Target, a DUF4435 domain-containing protein from Eubacteriales: MDSIRENRTKEDVVDEVRMMFSADIKGKLSIVLVEGSDDIRFMKIVMEENVACIESPYGKHGLEDLMNTDDPVIQRKEVIAVRDKDYMDLTQLPDRFFVYDGCCLETMILKDLEISESFHRENYKGTATKESYILGAMSQLAPYSILRRINEQENGEIAFQKCKFGHLIDGETLKIEDLFDKVGQADKLQTCVEEAKSIVEENELWNITNGHDLCTYLGTVSNLGKNRLGEEGVRNILFGMYRKNDFKKTKLYDTLLQYQTRNGLKFVSE

Starting binder, a nanobody: QVQLVESGGGLVQAEGSLRLSCLVSGDISNIIYMGWYRQAPGKQREFVARINQFGGTKYADSVRGRFTISKDNSKKTLYLQMGSLQPEDTAVYYCRLLDRGSYWGQGTQVTVSS

Co-folded model of the target and the binder:
Amino acid sequence: MDSIRENRTKEDVVDEVRMMFSADIKGKLSIVLVEGSDDIRFMKIVMEENVACIESPYGKHGLEDLMNTDDPVIQRKEVIAVRDKDYMDLTQLPDRFFVYDGCCLETMILKDLEISESFHRENYKGTATKESYILGAMSQLAPYSILRRINEQENGEIAFQKCKFGHLIDGETLKIEDLFDKVGQADKLQTCVEEAKSIVEENELWNITNGHDLCTYLGTVSNLGKNRLGEEGVRNILFGMYRKNDFKKTKLYDTLLQYQTRNGLKFVSE
Amino acid sequence: QVQLVESGGGLVQAEGSLRLSCLVSGDISNIIYMGWYRQAPGKQREFVARINQFGGTKYADSVRGRFTISKDNSKKTLYLQMGSLQPEDTAVYYCRLLDRGSYWGQGTQVTVSS
Repeated sequence: MDSIRENRTKEDVVDEVRMMFSADIKGKLSIVLVEGSDDIRFMKIVMEENVACIESPYGKHGLEDLMNTDDPVIQRKEVIAVRDKDYMDLTQLPDRFFVYDGCCLETMILKDLEISESFHRENYKGTATKESYILGAMSQLAPYSILRRINEQENGEIAFQKCKFGHLIDGETLKIEDLFDKVGQADKLQTCVEEAKSIVEENELWNITNGHDLCTYLGTVSNLGKNRLGEEGVRNILFGMYRKNDFKKTKLYDTLLQYQTRNGLKFVSE
Repeated sequence: QVQLVESGGGLVQAEGSLRLSCLVSGDISNIIYMGWYRQAPGKQREFVARINQFGGTKYADSVRGRFTISKDNSKKTLYLQMGSLQPEDTAVYYCRLLDRGSYWGQGTQVTVSS
């Protein structure tokens, strides 16, 4: 007997969705497809009980491929995708796709003032105020955020997820030259710094800063000395703080509420 | 302690020019933005111009093309070159630094006579 070896395929997810709808005798099921397990953890906080959240294979490209599957079960109105915006032009956002506010999930959560101020009070050990510490982190990261945007736009292969850069933060100062050298892109630093001039609005920083980078920075400056937080530790704290009522303040919530009302569906509570 | 001291204000005739300076002193790291705000009598304080740590600038629409913000990092000084001044530019002008916190100067009066 041959076993399925732990890798999920697009067809495995389609079959799972089909089985769920087949079992949905009362017709109340809604499904949210997401890129990863952190998204599933988040959806359990903010979605109604009738919503099943399923991880796509292979990240955001797998999610796009899955949602484009020519199968009636995937093309139902009850099946939607929620993903990071990243650097996408939202005028190109396909039907039934929804994006977190800002660049990604973590930036949406941290943009909530009650959340960011609570994180500052309980975990931040640096010298910046509760009003400025995230803006400071995002400002220092801005050339690296631009490098990520260029890489995505050019379909590049820079391995950002392999880059652990916490040791490049001295006190609260990011050694940006060393970071570019670590990812093998020292020759692009000046270009990215020049483009960072165009980031003159604070909201633009929220729209370009990658959540993993922000969490890495915040974890490094949190609990300095003992019990340093990693990226995962920061994320765990943020999910522990976040509530349904916080979600109701987001643009994502508003767009989901509009979609469910228009289609007679249930994803979020009113 | 971080201190901001504005200078260069005064009385000037319409269509005239002034250059404001803001000297920054104290323990400074990781500057996010520096900028100028103004408050006319009986009005709310309003944004005038901002420069980010990379040299990028933003201006309020009412001053675009007439005012130029700049900085000299070696002198720890922020500047606002104001040209083609109009009576509507009359206000107290405040320097702001966003660093590890938000810091304000005490302001300098600019009065534009017709």

The site combines helical target residues, including Leu135, Ser139, Gln140, Pro143, Ala196 and Lys197, with loops at 127–129, 172–173 and 199–201. All three binder CDRs reach it. Numbering runs sequentially along each chain, without an antibody scheme. Every structure and binding outcome here is a computer prediction, not a measurement. Each mutant is compared with the parent sequence, meaning the best design so far.

How does binding shift, if at all, with Gln53Arg?

Result: Predicted binding shifts upward. In CDR2, Gln53 only grazes target Ser139 and Gln140, whereas arginine packs against Ser139 and hydrogen-bonds to it. Its longer reach and hydrogen-bond donors probably suit this polar spot. Elsewhere, binder Asn30 loses its bond to the target's Glu172 backbone, and binder Arg100 stops packing on target Thr127. Arg53 joins the parent sequence.

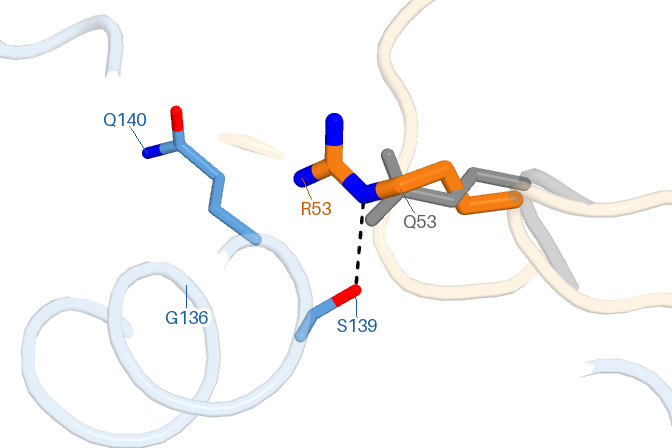
Gln53Arg beside target Gly136, Ser139 and Gln140, with the old side chain gray, the new one orange and target residues blue. Each close-up shows one of several predicted models, with close polar atoms joined by dashes; some don't hold up in repeat predictions, and the text doesn't count them.

Is the Arg100Asn mutant better, worse or tied?

Result: Worse, by prediction. Both residues at this CDR3 position pack on target Ala128 and bond backbone to backbone with Thr129. Asparagine adds a backbone bond to target Ser132 but loses arginine's hydrogen bond to Thr127, perhaps because it is too short. Arg100 stays.

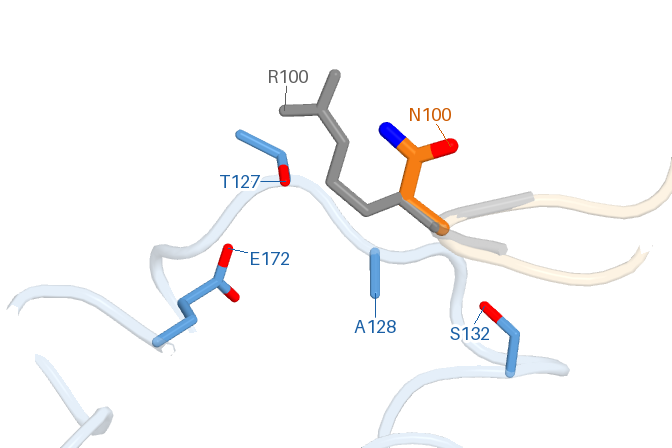
Arg100Asn with target Thr127, Ala128, Ser132 and Glu172.

In a word or two, what does Tyr33Lys do to binding?

Result: A steep predicted decline. In CDR1, Tyr33 hydrogen-bonds to the backbone of target Ile199 and Glu201 and packs against Val200, Glu202 and Leu205. The mutant cannot be placed reliably on the target. Lysine might seem suited to the nearby glutamates, but a flexible charged chain probably cannot replace a broad ring tipped with a hydroxyl. Tyr33 stays.

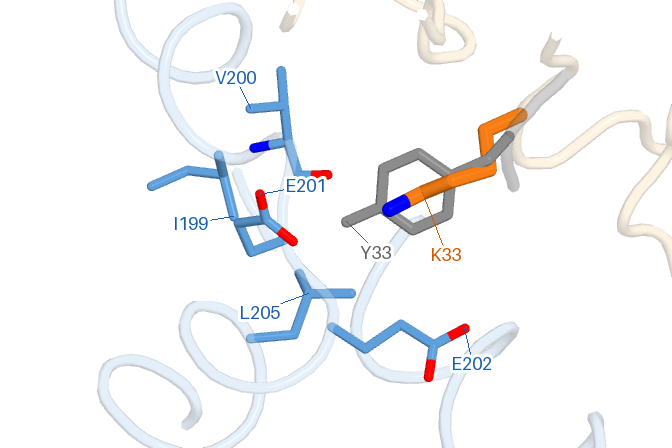
Tyr33Lys, overlaid on the earlier design's pose, with target Ile199, Val200, Glu201, Glu202 and Leu205.

A colleague thinks Gly101Ser binds more poorly than the parent sequence. Is that so?

Result: No, predicted binding is comparable. Glycine and serine alike only brush target Thr129 and Ser132, so this CDR3 position seems to tolerate a small side chain without profiting from it. Gly101 is kept.

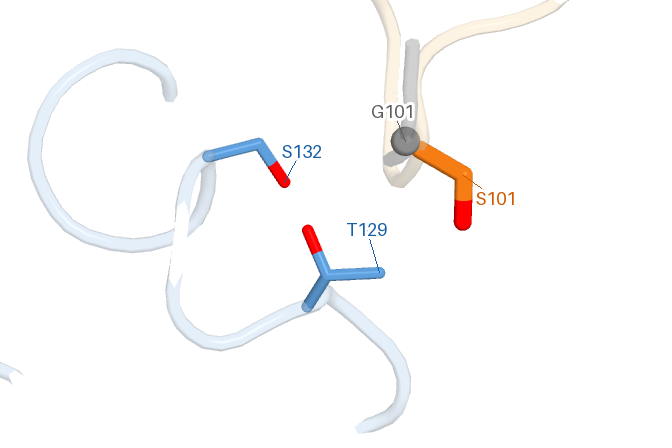
Gly101Ser near target Thr129 and Ser132.

Were the binder to carry Tyr33Arg, Arg50Leu and Thr57Tyr together, how would it fare?

Result: Likely far worse than the parent sequence, and no dependable pose emerges. The Tyr33 ring is removed again. In CDR2, leucine cannot reproduce Arg50's salt bridge to target Glu201 or its hydrogen bond to the Val200 backbone, while a bulky tyrosine replaces Thr57, which scarcely meets target Lys197 and Val200. The earlier lysine mutant makes position 33 a suspect, but the blame cannot be divided. None of the three is kept.

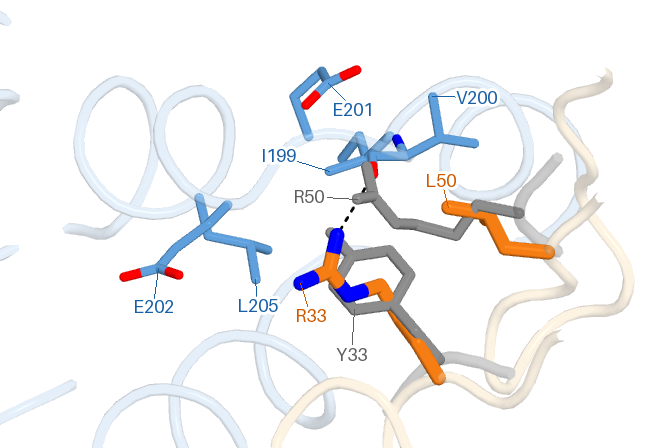
Tyr33Arg and Arg50Leu with target Ile199, Val200, Glu201, Glu202 and Leu205.

Is the binder improved by Gly101Met?

Result: It appears not; predicted binding worsens. Methionine packs on target Thr129, which glycine hardly reaches, and binder Arg53 gains packing on target Gln140. These added contacts do not explain the decline. Since serine is tolerated, bulk at this polar edge may be the difficulty. Gly101 remains.

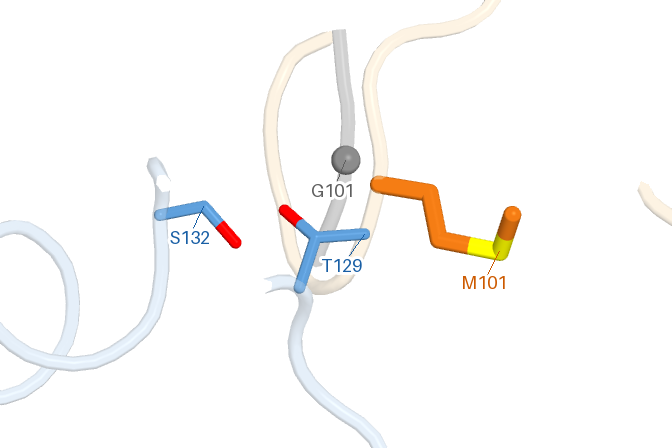
Gly101Met near target Thr129 and Ser132.

Which way, if any, does Asn52Tyr move binding?

Result: Sharply downward in the prediction, with no trustworthy pose. In CDR2, Asn52 hydrogen-bonds to the backbone of target Ala196, Lys197 and Ile199 and rests against Val200. A compact amide suits this cluster of backbone groups, where a large ring probably neither fits nor supplies the same bonds. Asn52 stays.

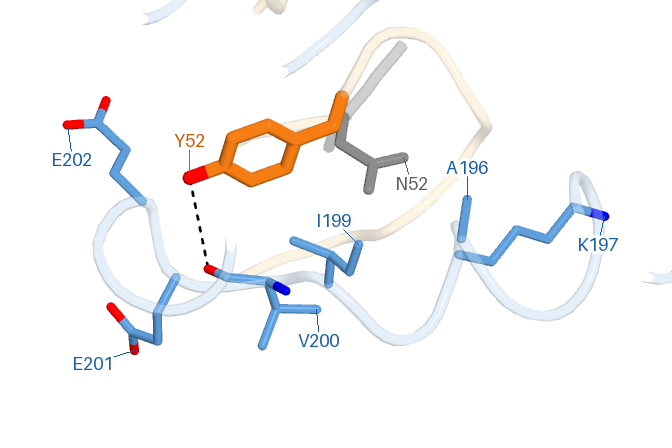
Asn52Tyr with target Ala196, Lys197 and Ile199 through Glu202.

Which tag fits Arg53Tyr: better, worse or tie?

Result: Worse, by a wide predicted margin. Arginine both packs on target Ser139 and bonds to it, while the tyrosine mutant finds no convincing placement. A rigid ring may be unable to follow arginine's path across the helix. Arg53 is retained.

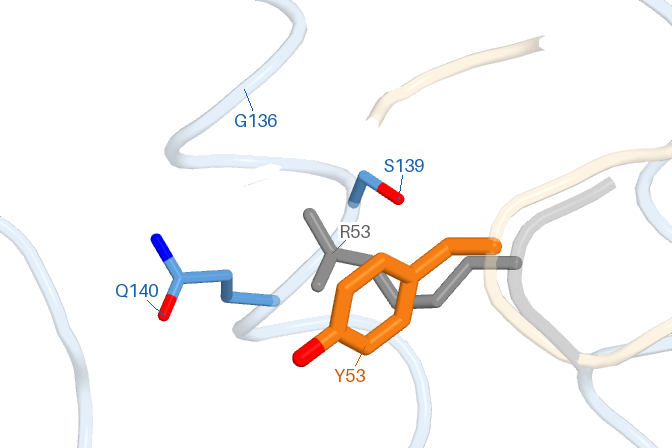
Arg53Tyr beside target Gly136, Ser139 and Gln140.

Put briefly, what is the consequence of Arg53His?

Result: A large predicted decline. Histidine keeps only a faint touch on target Ser139, losing the hydrogen bond and packing, although binder Arg100 regains packing on target Thr127. With glutamine, tyrosine and histidine all behind arginine, the position seems to favor a long, flexible, positively charged donor. Arg53 stays.

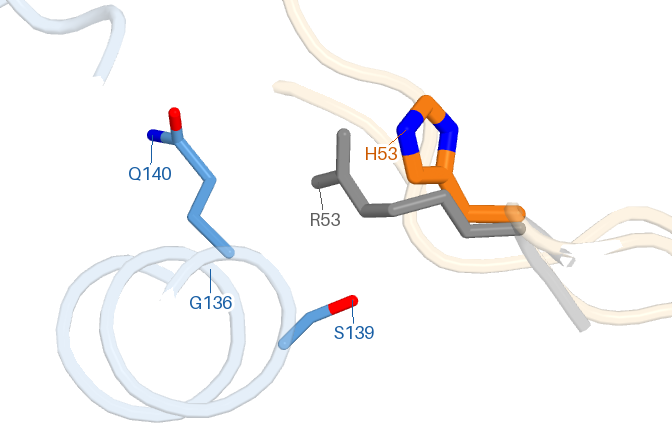
Arg53His beside target Gly136, Ser139 and Gln140.

Would a colleague be right that Lys58Leu binds more poorly than the parent sequence?

Result: No, it is predicted to bind more strongly. In CDR2, Lys58 packs on target Val200 and Glu201 and forms a salt bridge with the latter. Leucine keeps only the Val200 contact. Exposed salt bridges often contribute little because water competes for both charges, so a well-shaped nonpolar partner for valine may be worth more. Leu58 enters the parent sequence.

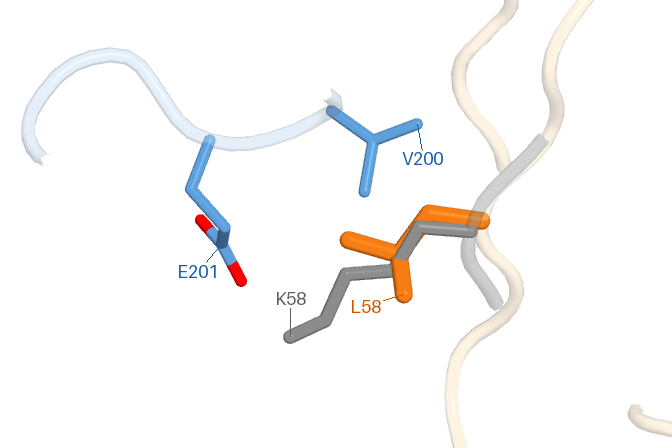
Lys58Leu with target Val200 and Glu201.

How would a binder carrying Ser29Gly, Phe54Tyr and Asp99Ser fare?

Result: Likely better than the parent sequence. In CDR2, Phe54 packs on target Ala142, Pro143, Ala196 and Lys197. Tyrosine keeps the last three contacts and adds hydrogen bonds to the backbone of Ser139 and Gln140, as its hydroxyl allows. Binder position 29, in CDR1, has no lasting target contact before or after, and position 99, in CDR3, only skims target Ser132 either way. Binder Asn30 also gains a bond to target Thr173. Tyr54 shows the clearest local change, but no mutant isolates its share of the gain. All three replacements are carried forward.

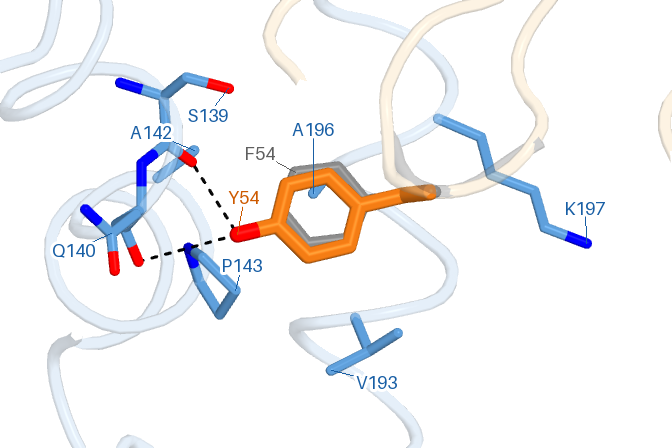
Phe54Tyr among target Ser139, Gln140, Ala142, Pro143, Val193, Ala196 and Lys197.

Does Gly101Phe improve the binder?

Result: It appears not; computed binding weakens. Phenylalanine turns glycine's slight touch into packing on target Thr129, and the backbones of binder Ser99 and Arg100 gain bonds to target Ser132. As with methionine, the contacts leave the loss unexplained, though a preference for small residues fits everything tried here. Gly101 stays.

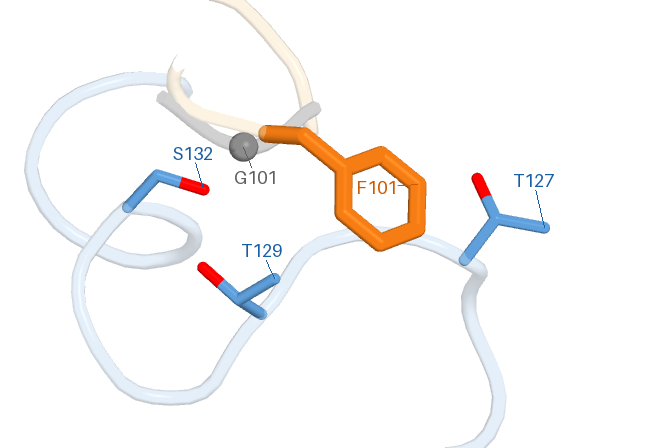
Gly101Phe near target Thr127, Thr129 and Ser132.

What shift in binding, if any, comes with Tyr54Ser?

Result: A large downward shift is predicted, and the pose becomes uncertain. Serine keeps a hydroxyl but lacks the ring that packs on target Pro143, Ala196 and Lys197, and it is probably too short to reach the backbone of Ser139 and Gln140. Since phenylalanine also supports a bound pose, the ring seems to be the main requirement. Tyr54 is kept.

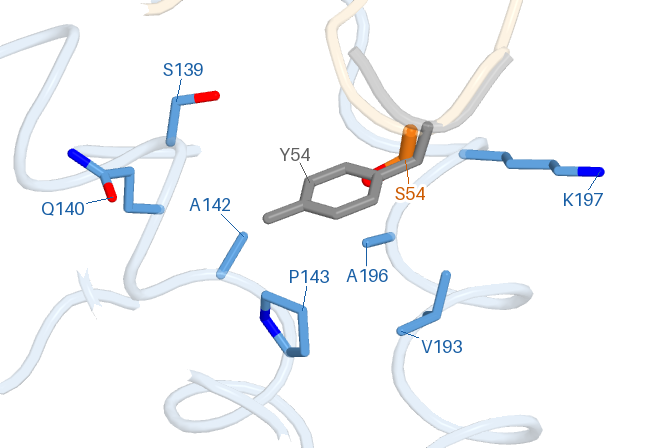
Tyr54Ser among target Ser139, Gln140, Ala142, Pro143, Val193, Ala196 and Lys197.

Is Leu58Ile better, worse or a tie?

Result: Worse, as modelled. Isoleucine keeps leucine's contact with target Val200 and adds one with Glu201, while the backbones of binder Ser99 and Arg100 gain bonds to target Ser132. The contacts offer no clear explanation. Isoleucine branches closer to the backbone, so shape may matter as well as nonpolar character. Leu58 stays.

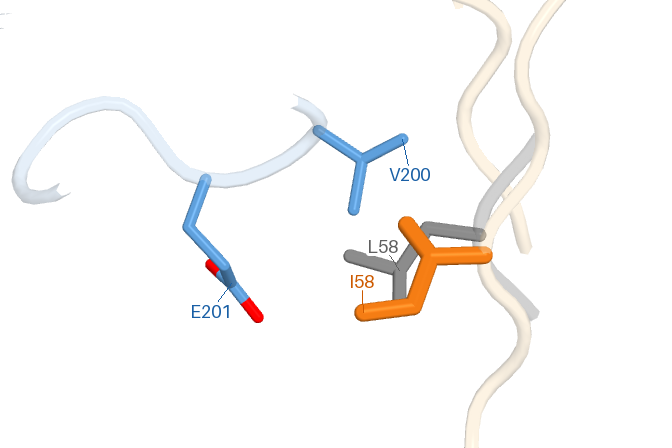
Leu58Ile with target Val200 and Glu201.

The best design carries Ser29Gly, Gln53Arg, Phe54Tyr, Lys58Leu and Asp99Ser. It is predicted to bind far better than the starting nanobody, with a confidently modelled interface.

Its sequence: QVQLVESGGGLVQAEGSLRLSCLVSGDIGNIIYMGWYRQAPGKQREFVARINRYGGTLYADSVRGRFTISKDNSKKTLYLQMGSLQPEDTAVYYCRLLSRGSYWGQGTQVTVSS

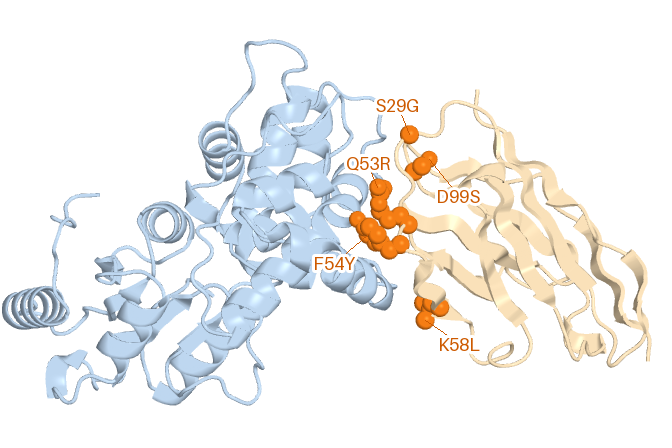
The whole final complex, with the target pale blue, the binder pale orange and side chains that differ from the start as orange spheres.

For this target, the predictions favor an interface centered on CDR2. The binder does best with a compact amide at 52 for the backbone of target Ala196, Lys197 and Ile199, arginine at 53 against Ser139, an aromatic ring at 54 against Pro143, Ala196 and Lys197, and leucine at 58 on Val200. Outside CDR2, they favor Tyr33 against target Val200 and Glu202, and Arg100 reaching Thr127. Binder Asn30, Ile32 and Arg50 also hold contacts, respectively with target Gln140, Glu172 and Thr173, the helix around Gly136, and the Val200 backbone, though none is tested alone.

The predictions argue against trading the ring at binder position 33 for a positive charge, shrinking 54 to serine, placing rings at 52 or 53, shortening 100 to asparagine, using isoleucine at 58, or adding bulk at 101. Extra contacts alone are a poor guide here, and side chains whose size and shape match their patch of the target fare best.